# Design review: a nanobody against a putative anti-sigma factor antagonist

The starting design was a 124-residue nanobody (VHH) directed at a putative anti-sigma factor antagonist from an unclassified bacterium. All structures and outcomes here were computed, and none was tested in the laboratory. Residues are numbered sequentially along each chain, without an antibody numbering scheme.

Target sequence: MELMIERDGARVNIKPEEEIHFDNYKEVEAAIVKEIEAGATEVSLDLSNVTTLYSMTLGMFNKIAAAISEKGGRFVLTNINSDIRKVMKATRLDKIITVR

Starting nanobody: QVQLVESGGGLVQAGDSLRVSCAGSGFKGDPPLMGWFRQAPGKEREFVASILLRVLLSYADSVRGRFTISRDNAESMMYLQMNSLKPEDTAVYYCAAGDPDDSDSVDPNSYDYWGQGTQVTVSS

Folding the sequences together gives this model.
Amino acid sequence: MELMIERDGARVNIKPEEEIHFDNYKEVEAAIVKEIEAGATEVSLDLSNVTTLYSMTLGMFNKIAAAISEKGGRFVLTNINSDIRKVMKATRLDKIITVR
Amino acid sequence: QVQLVESGGGLVQAGDSLRVSCAGSGFKGDPPLMGWFRQAPGKEREFVASILLRVLLSYADSVRGRFTISRDNAESMMYLQMNSLKPEDTAVYYCAAGDPDDSDSVDPNSYDYWGQGTQVTVSS
């Protein structure tokens, strides 16, 4: 999976170039964890190419949010469609993850 | 009246593919949760796959990577594409629909409406 990564100090923006599936979501997770371990205090995941989510992808989001929060940072989702926004509310992940 | 009708079941050999369908009618609006369950003889009904709000997909571990759930955008149809079928996939497959307040898509109690089922038999 190809990822576009833009860094601005301690803020990192990561954009998957394709849909996030159950067979590639760990690559996205690994990229985000690497940035957190390198000292990122805000990681934004740009979901403009993502129209479908898998349940394990939500598990990944929850794990990332917990990991970066432990270091005083935040995990942000950007460019989500209205259906994904509804899922974030229905699962209450919007309470621990910033959605922009 | 809400009705769910499964179709497309049959007898296939291990390694084959099969697509089962669920036709829904009588809904007042688009049901937010739809799913597939299956029941083999002598076993309890088990979760197979679900789609919540047309965007969140969940799969049982035993079918992940082999089965694909989908919904038709223009019609009240749901599908389950089953690839690389195994004898242990032999079961009656049920479609279900619900509108749960706190969705747990693996819990049969999250679903208000059930079809009568379609038999899928996989021979070795």

The nanobody sat on the target mainly through CDR2. Its V55 lay against target T52, D83, I84 and V87, and its L56 against target L53, Y54, L58 and V87. Its L57 rested on target T52 and Y54. Backbone hydrogen bonds joined binder V55 to target L53, and binder L57 to target L53 and S55.

Around this stretch, binder L53 met K86 and V87 on a target helix, binder Y59 leaned on target Y54, and the framework residue R64 reached target F22 and M56. Each step made one swap in the baseline, the best design up to that point.

## CDR2 across the target's loop and helices

Step 1, L53W, scored below the baseline. Leucine had touched target K86 and V87, whereas tryptophan touched V87 and A90. Binder V55 also lost target V87, and binder L57 lost target T52, suggesting that the bulky indole disturbed how the rest of CDR2 was seated.

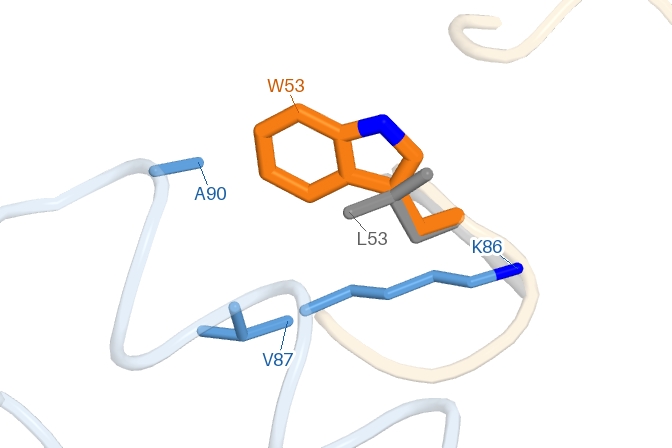
Close-up of L53W with target K86, V87 and A90, showing the old side chain in gray, the new one in orange and target residues in blue. Throughout, dashed lines are the polar contacts of just the one model drawn; only those that persist from model to model count as bonds in the text.

With L56M in step 2, predicted affinity was lower. Methionine kept leucine's contacts with target L53, L58 and V87 but traded Y54 for S55. Although still hydrophobic, its flexible, unbranched chain probably fitted this nonpolar patch less snugly.

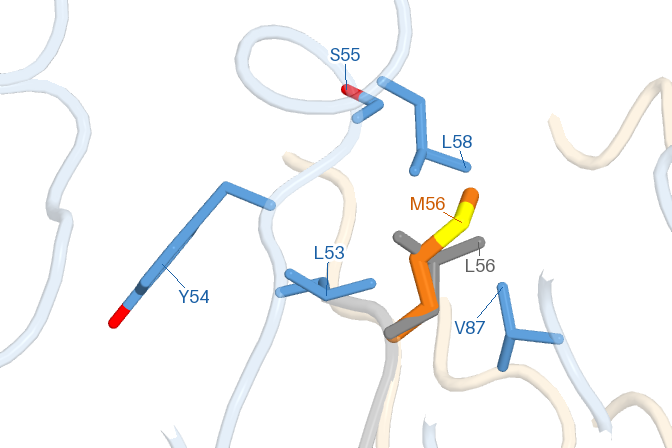
L56M with target L53, Y54, S55, L58 and V87.

In step 3, V55Q was predicted to bind worse. Glutamine retained the backbone bond to target L53 and the contacts with D83 and V87, but lost T52 and I84. A long polar side chain seemed a poor replacement for a compact hydrophobic one here.

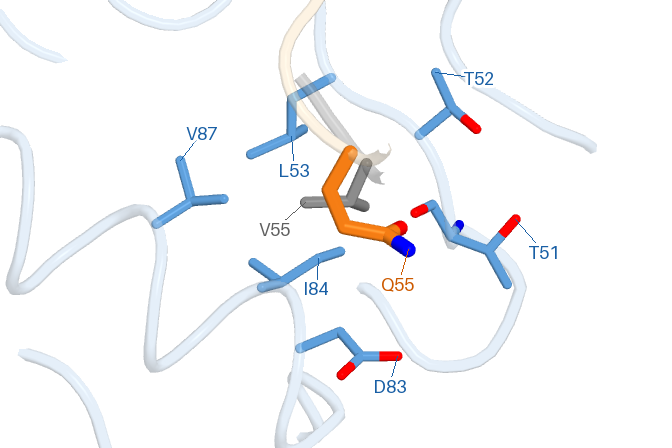
V55Q among target T51, T52, L53, D83, I84 and V87.

## Around target Y54

Step 4 introduced Y59R, which underperformed badly in silico. Tyrosine had rested against target Y54, but the arginine variant could not be placed reliably on the target, so its contacts were unknown. Replacing a broad aromatic face with a flexible, charged chain may have removed important support.

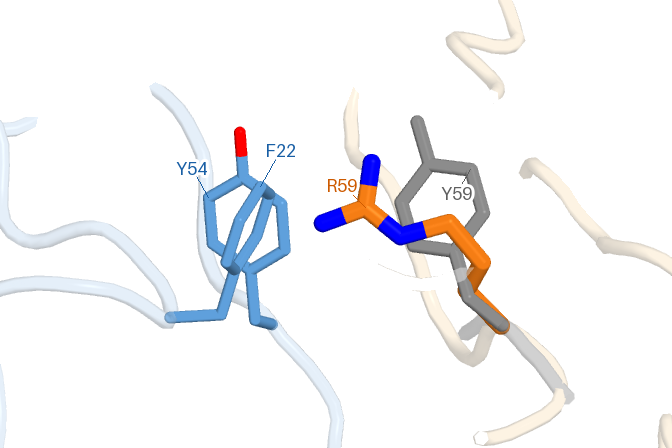
Y59R, laid onto the earlier design's pose, with target F22 and Y54.

Y59H, in step 5, also scored below the baseline, by a smaller margin. Histidine still touched target Y54. Together, these swaps suggested that a ring helped at this position, and that tyrosine's larger one served better than a small, polar imidazole.

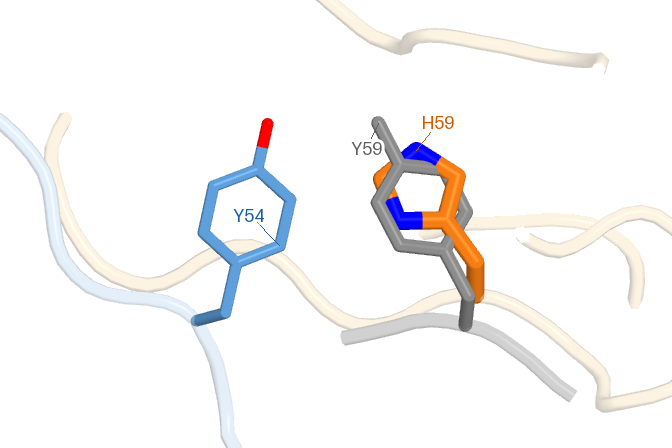
L-to-ring neighbours aside, the view shows Y59H beside target Y54.

For L57I in step 6, predicted affinity was about unchanged. Isoleucine reproduced the contacts with target T52 and Y54 and the backbone bonds to target L53 and S55. The site apparently tolerated a shift in branching at the same size, and the baseline kept its leucine.

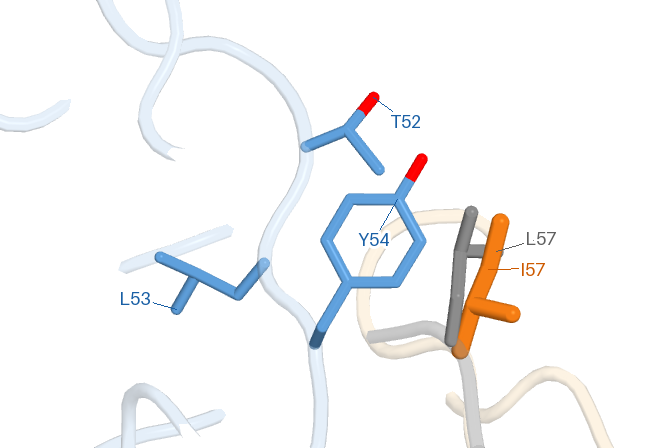
L57I with target T52, L53 and Y54.

## CDR3 and the middle of CDR2

Step 7, P100S in CDR3, outperformed the baseline in silico. Neither proline nor serine made lasting contact with the target, but the neighboring binder residue D101 now touched target A90. Removing proline's backbone constraint may have let the loop settle toward that helix. P100S was carried forward.

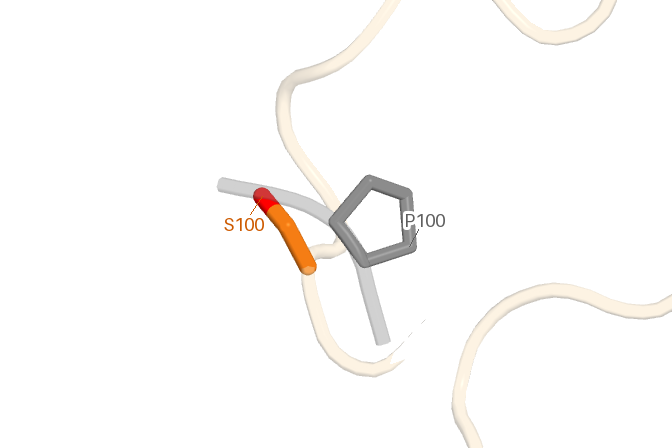
P100S, with no target residue close enough to be drawn.

L56W, in step 8, was predicted to bind far worse than this new baseline. Leucine had nestled among target L53, Y54, L58 and V87, while the tryptophan variant had no dependable binding position. The indole was probably too large for the space, though no new contacts were available to confirm that.

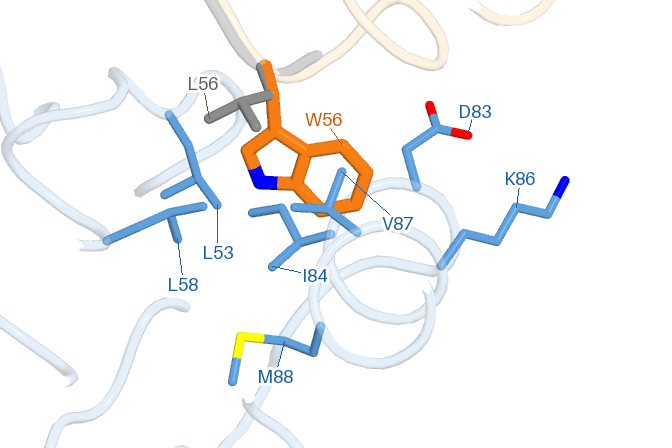
L56W, laid onto the earlier design's pose, with target L53, L58, D83, I84, K86, V87 and M88.

Step 9 repeated L57I, now alongside S100, and again scored level with the baseline. Contacts with target T52 and Y54 and the backbone bonds were preserved. Binder Y59 additionally reached target F22, without a clear predicted benefit, and the swap was not kept.

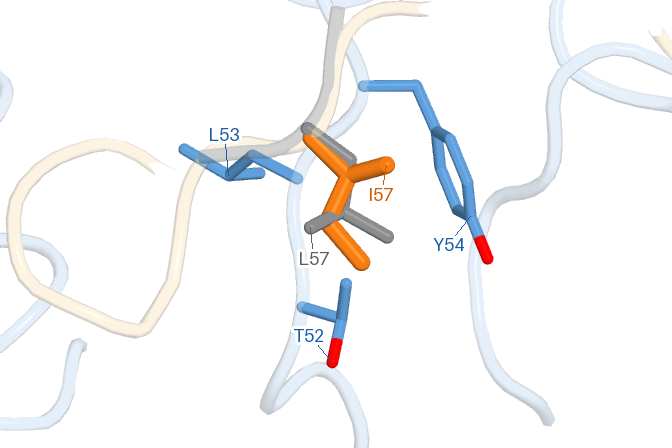
L57I in the S100 background, with target T52, L53 and Y54.

In step 10, L57S gave much lower predicted affinity. Serine kept the backbone bonds to target L53 and S55 and still touched Y54, but no longer reached T52. The backbone pairing evidently needed the support of a larger hydrophobic side chain covering the target loop.

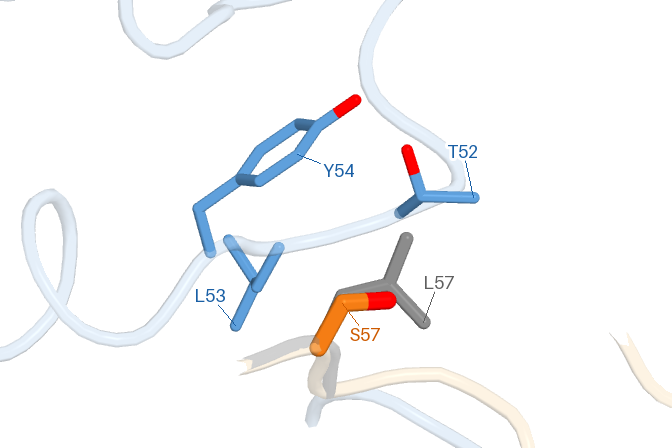
L57S with target T52, L53 and Y54.

## The V87 helix and the adjoining hydrophobic patch

L53Q, in step 11, scored far below the baseline. Glutamine touched target K86 and V87 just as leucine had, so the contacts did not explain the drop. One possibility was that a flexible amide covered the nonpolar parts of those residues poorly.

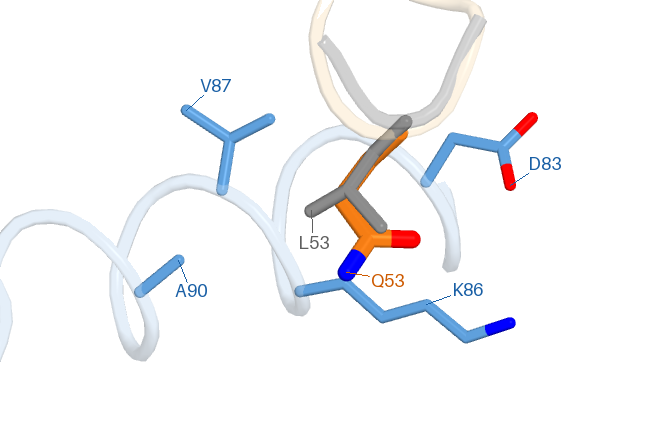
L53Q with target D83, K86, V87 and A90.

Step 12 made L56A, and predicted affinity was far lower. The model could no longer settle on where the nanobody sat. Alanine's methyl group presumably left empty most of the space that leucine had filled among target L53, Y54, L58 and V87.

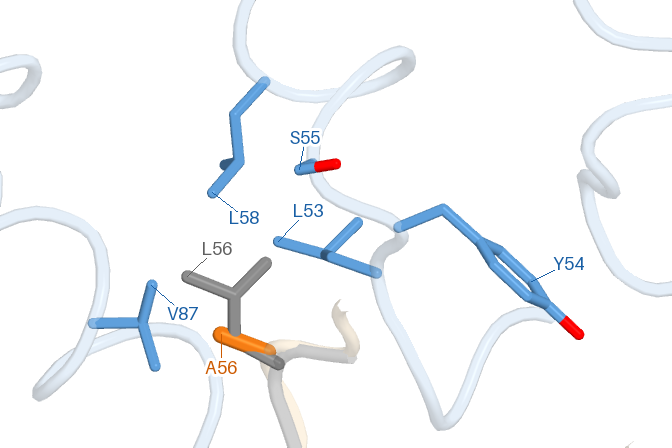
L56A with target L53, Y54, S55, L58 and V87.

In step 13, L56I likewise underperformed by a wide margin in silico, again with no trustworthy placement. Isoleucine matches leucine in size and hydrophobicity but branches next to the backbone. Shape therefore appeared to matter at binder position 56, where methionine, also unbranched at the beta carbon, had been the least costly replacement.

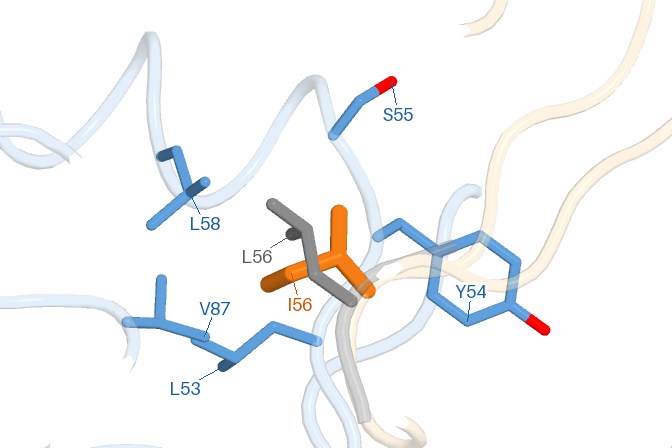
L56I with target L53, Y54, S55, L58 and V87.

L57M, in step 14, was predicted to bind worse. Methionine preserved the contacts with target T52 and Y54 and the backbone bonds, leaving no visible cause. Set beside the isoleucine and serine results, it suggested a preference for a branched hydrophobic side chain of leucine's size.

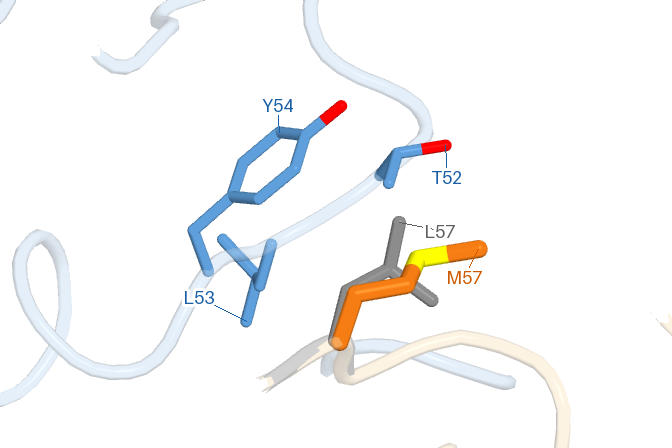
L57M with target T52, L53 and Y54.

Step 15, L53H, scored above the baseline. Histidine met the same target residues as leucine, K86 and V87, so the contacts alone did not account for the gain. A small, flat ring may have suited this helix surface, being less bulky than tryptophan and more rigid than glutamine. L53H joined P100S in the baseline.

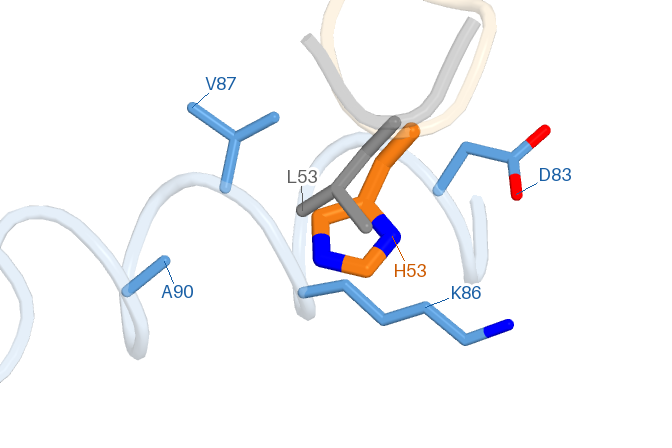
L53H with target D83, K86, V87 and A90.

## From target A90 to D83

With L52F in step 16, predicted affinity stayed about the same. Binder L52 had only grazed target V87. Phenylalanine rested on target A90, while binder H53 lost its contact with V87. The gain and loss may have offset each other, and the swap was not adopted.

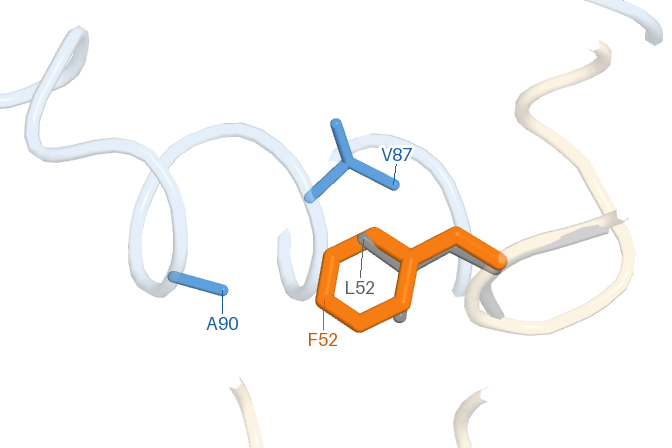
L52F with target V87 and A90.

S103P, in step 17, was predicted to bind much worse. Neither residue touched the target consistently, but the contact with target A90 passed from binder D101 to D102. Proline probably forced CDR3 into a less suitable shape, an indirect effect like that inferred for position 100.

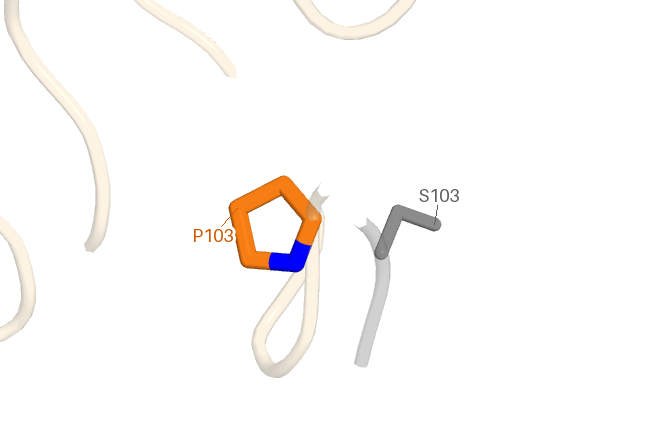
S103P, with no target residue near enough to be drawn.

Step 18 returned to V55Q, now with H53 and S100 present, and scored far below the baseline. Glutamine kept the backbone bond to target L53 and the contact with D83, but lost T52, I84 and V87. Binder H53 also lost target V87. This wider loss of hydrophobic contact may explain why the penalty exceeded that in step 3.

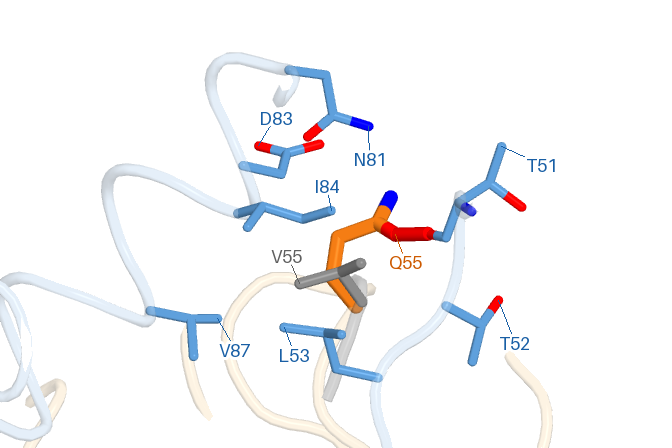
V55Q in the H53 and S100 background, with target T51, T52, L53, N81, D83, I84 and V87.

## The resulting interface

The best design was the one from step 15, carrying L53H+P100S. It was predicted to bind far better than the starting design, and its interface was modelled with confidence. It retained the original CDR2 and framework contacts and added the one between binder D101 and target A90.

Final nanobody: QVQLVESGGGLVQAGDSLRVSCAGSGFKGDPPLMGWFRQAPGKEREFVASILHRVLLSYADSVRGRFTISRDNAESMMYLQMNSLKPEDTAVYYCAAGDSDDSDSVDPNSYDYWGQGTQVTVSS

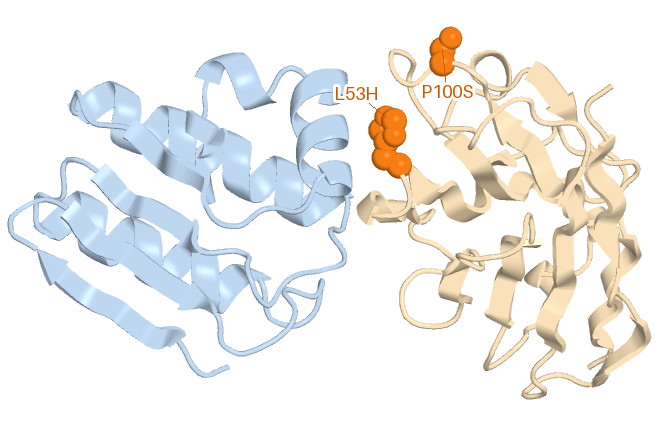
The whole final complex, with the target in pale blue, the binder in pale orange and the side chains that differ from the start as orange spheres.

## What this target wanted from a binder

The predictions favored an interface carried by binder positions 55 to 57, with backbone bonds to target L53 and S55 and closely fitted hydrophobic side chains. Position 56 was the most demanding, preferring leucine against target L53, Y54, L58 and V87 over every alternative tried. Valine beat glutamine at 55, against target T52, I84 and V87. Either leucine or isoleucine served at 57, over target T52 and Y54.

On the flanks, the predictions favored tyrosine at binder position 59, against target Y54, and histidine at 53, against target K86 and V87. In CDR3 they preferred serine to proline at both 100 and 103, with binder D101 touching target A90. Binder R64 stayed against target F22 and M56 but was never varied, so its contribution remained unknown.

The swaps to avoid, by these predictions, were polar residues at binder positions 55 and 57, methionine at 56 or 57, and a much larger, much smaller or beta-branched side chain at 56. Tryptophan or glutamine at 53, arginine or histidine at 59, and proline at 100 or 103 were also disfavored.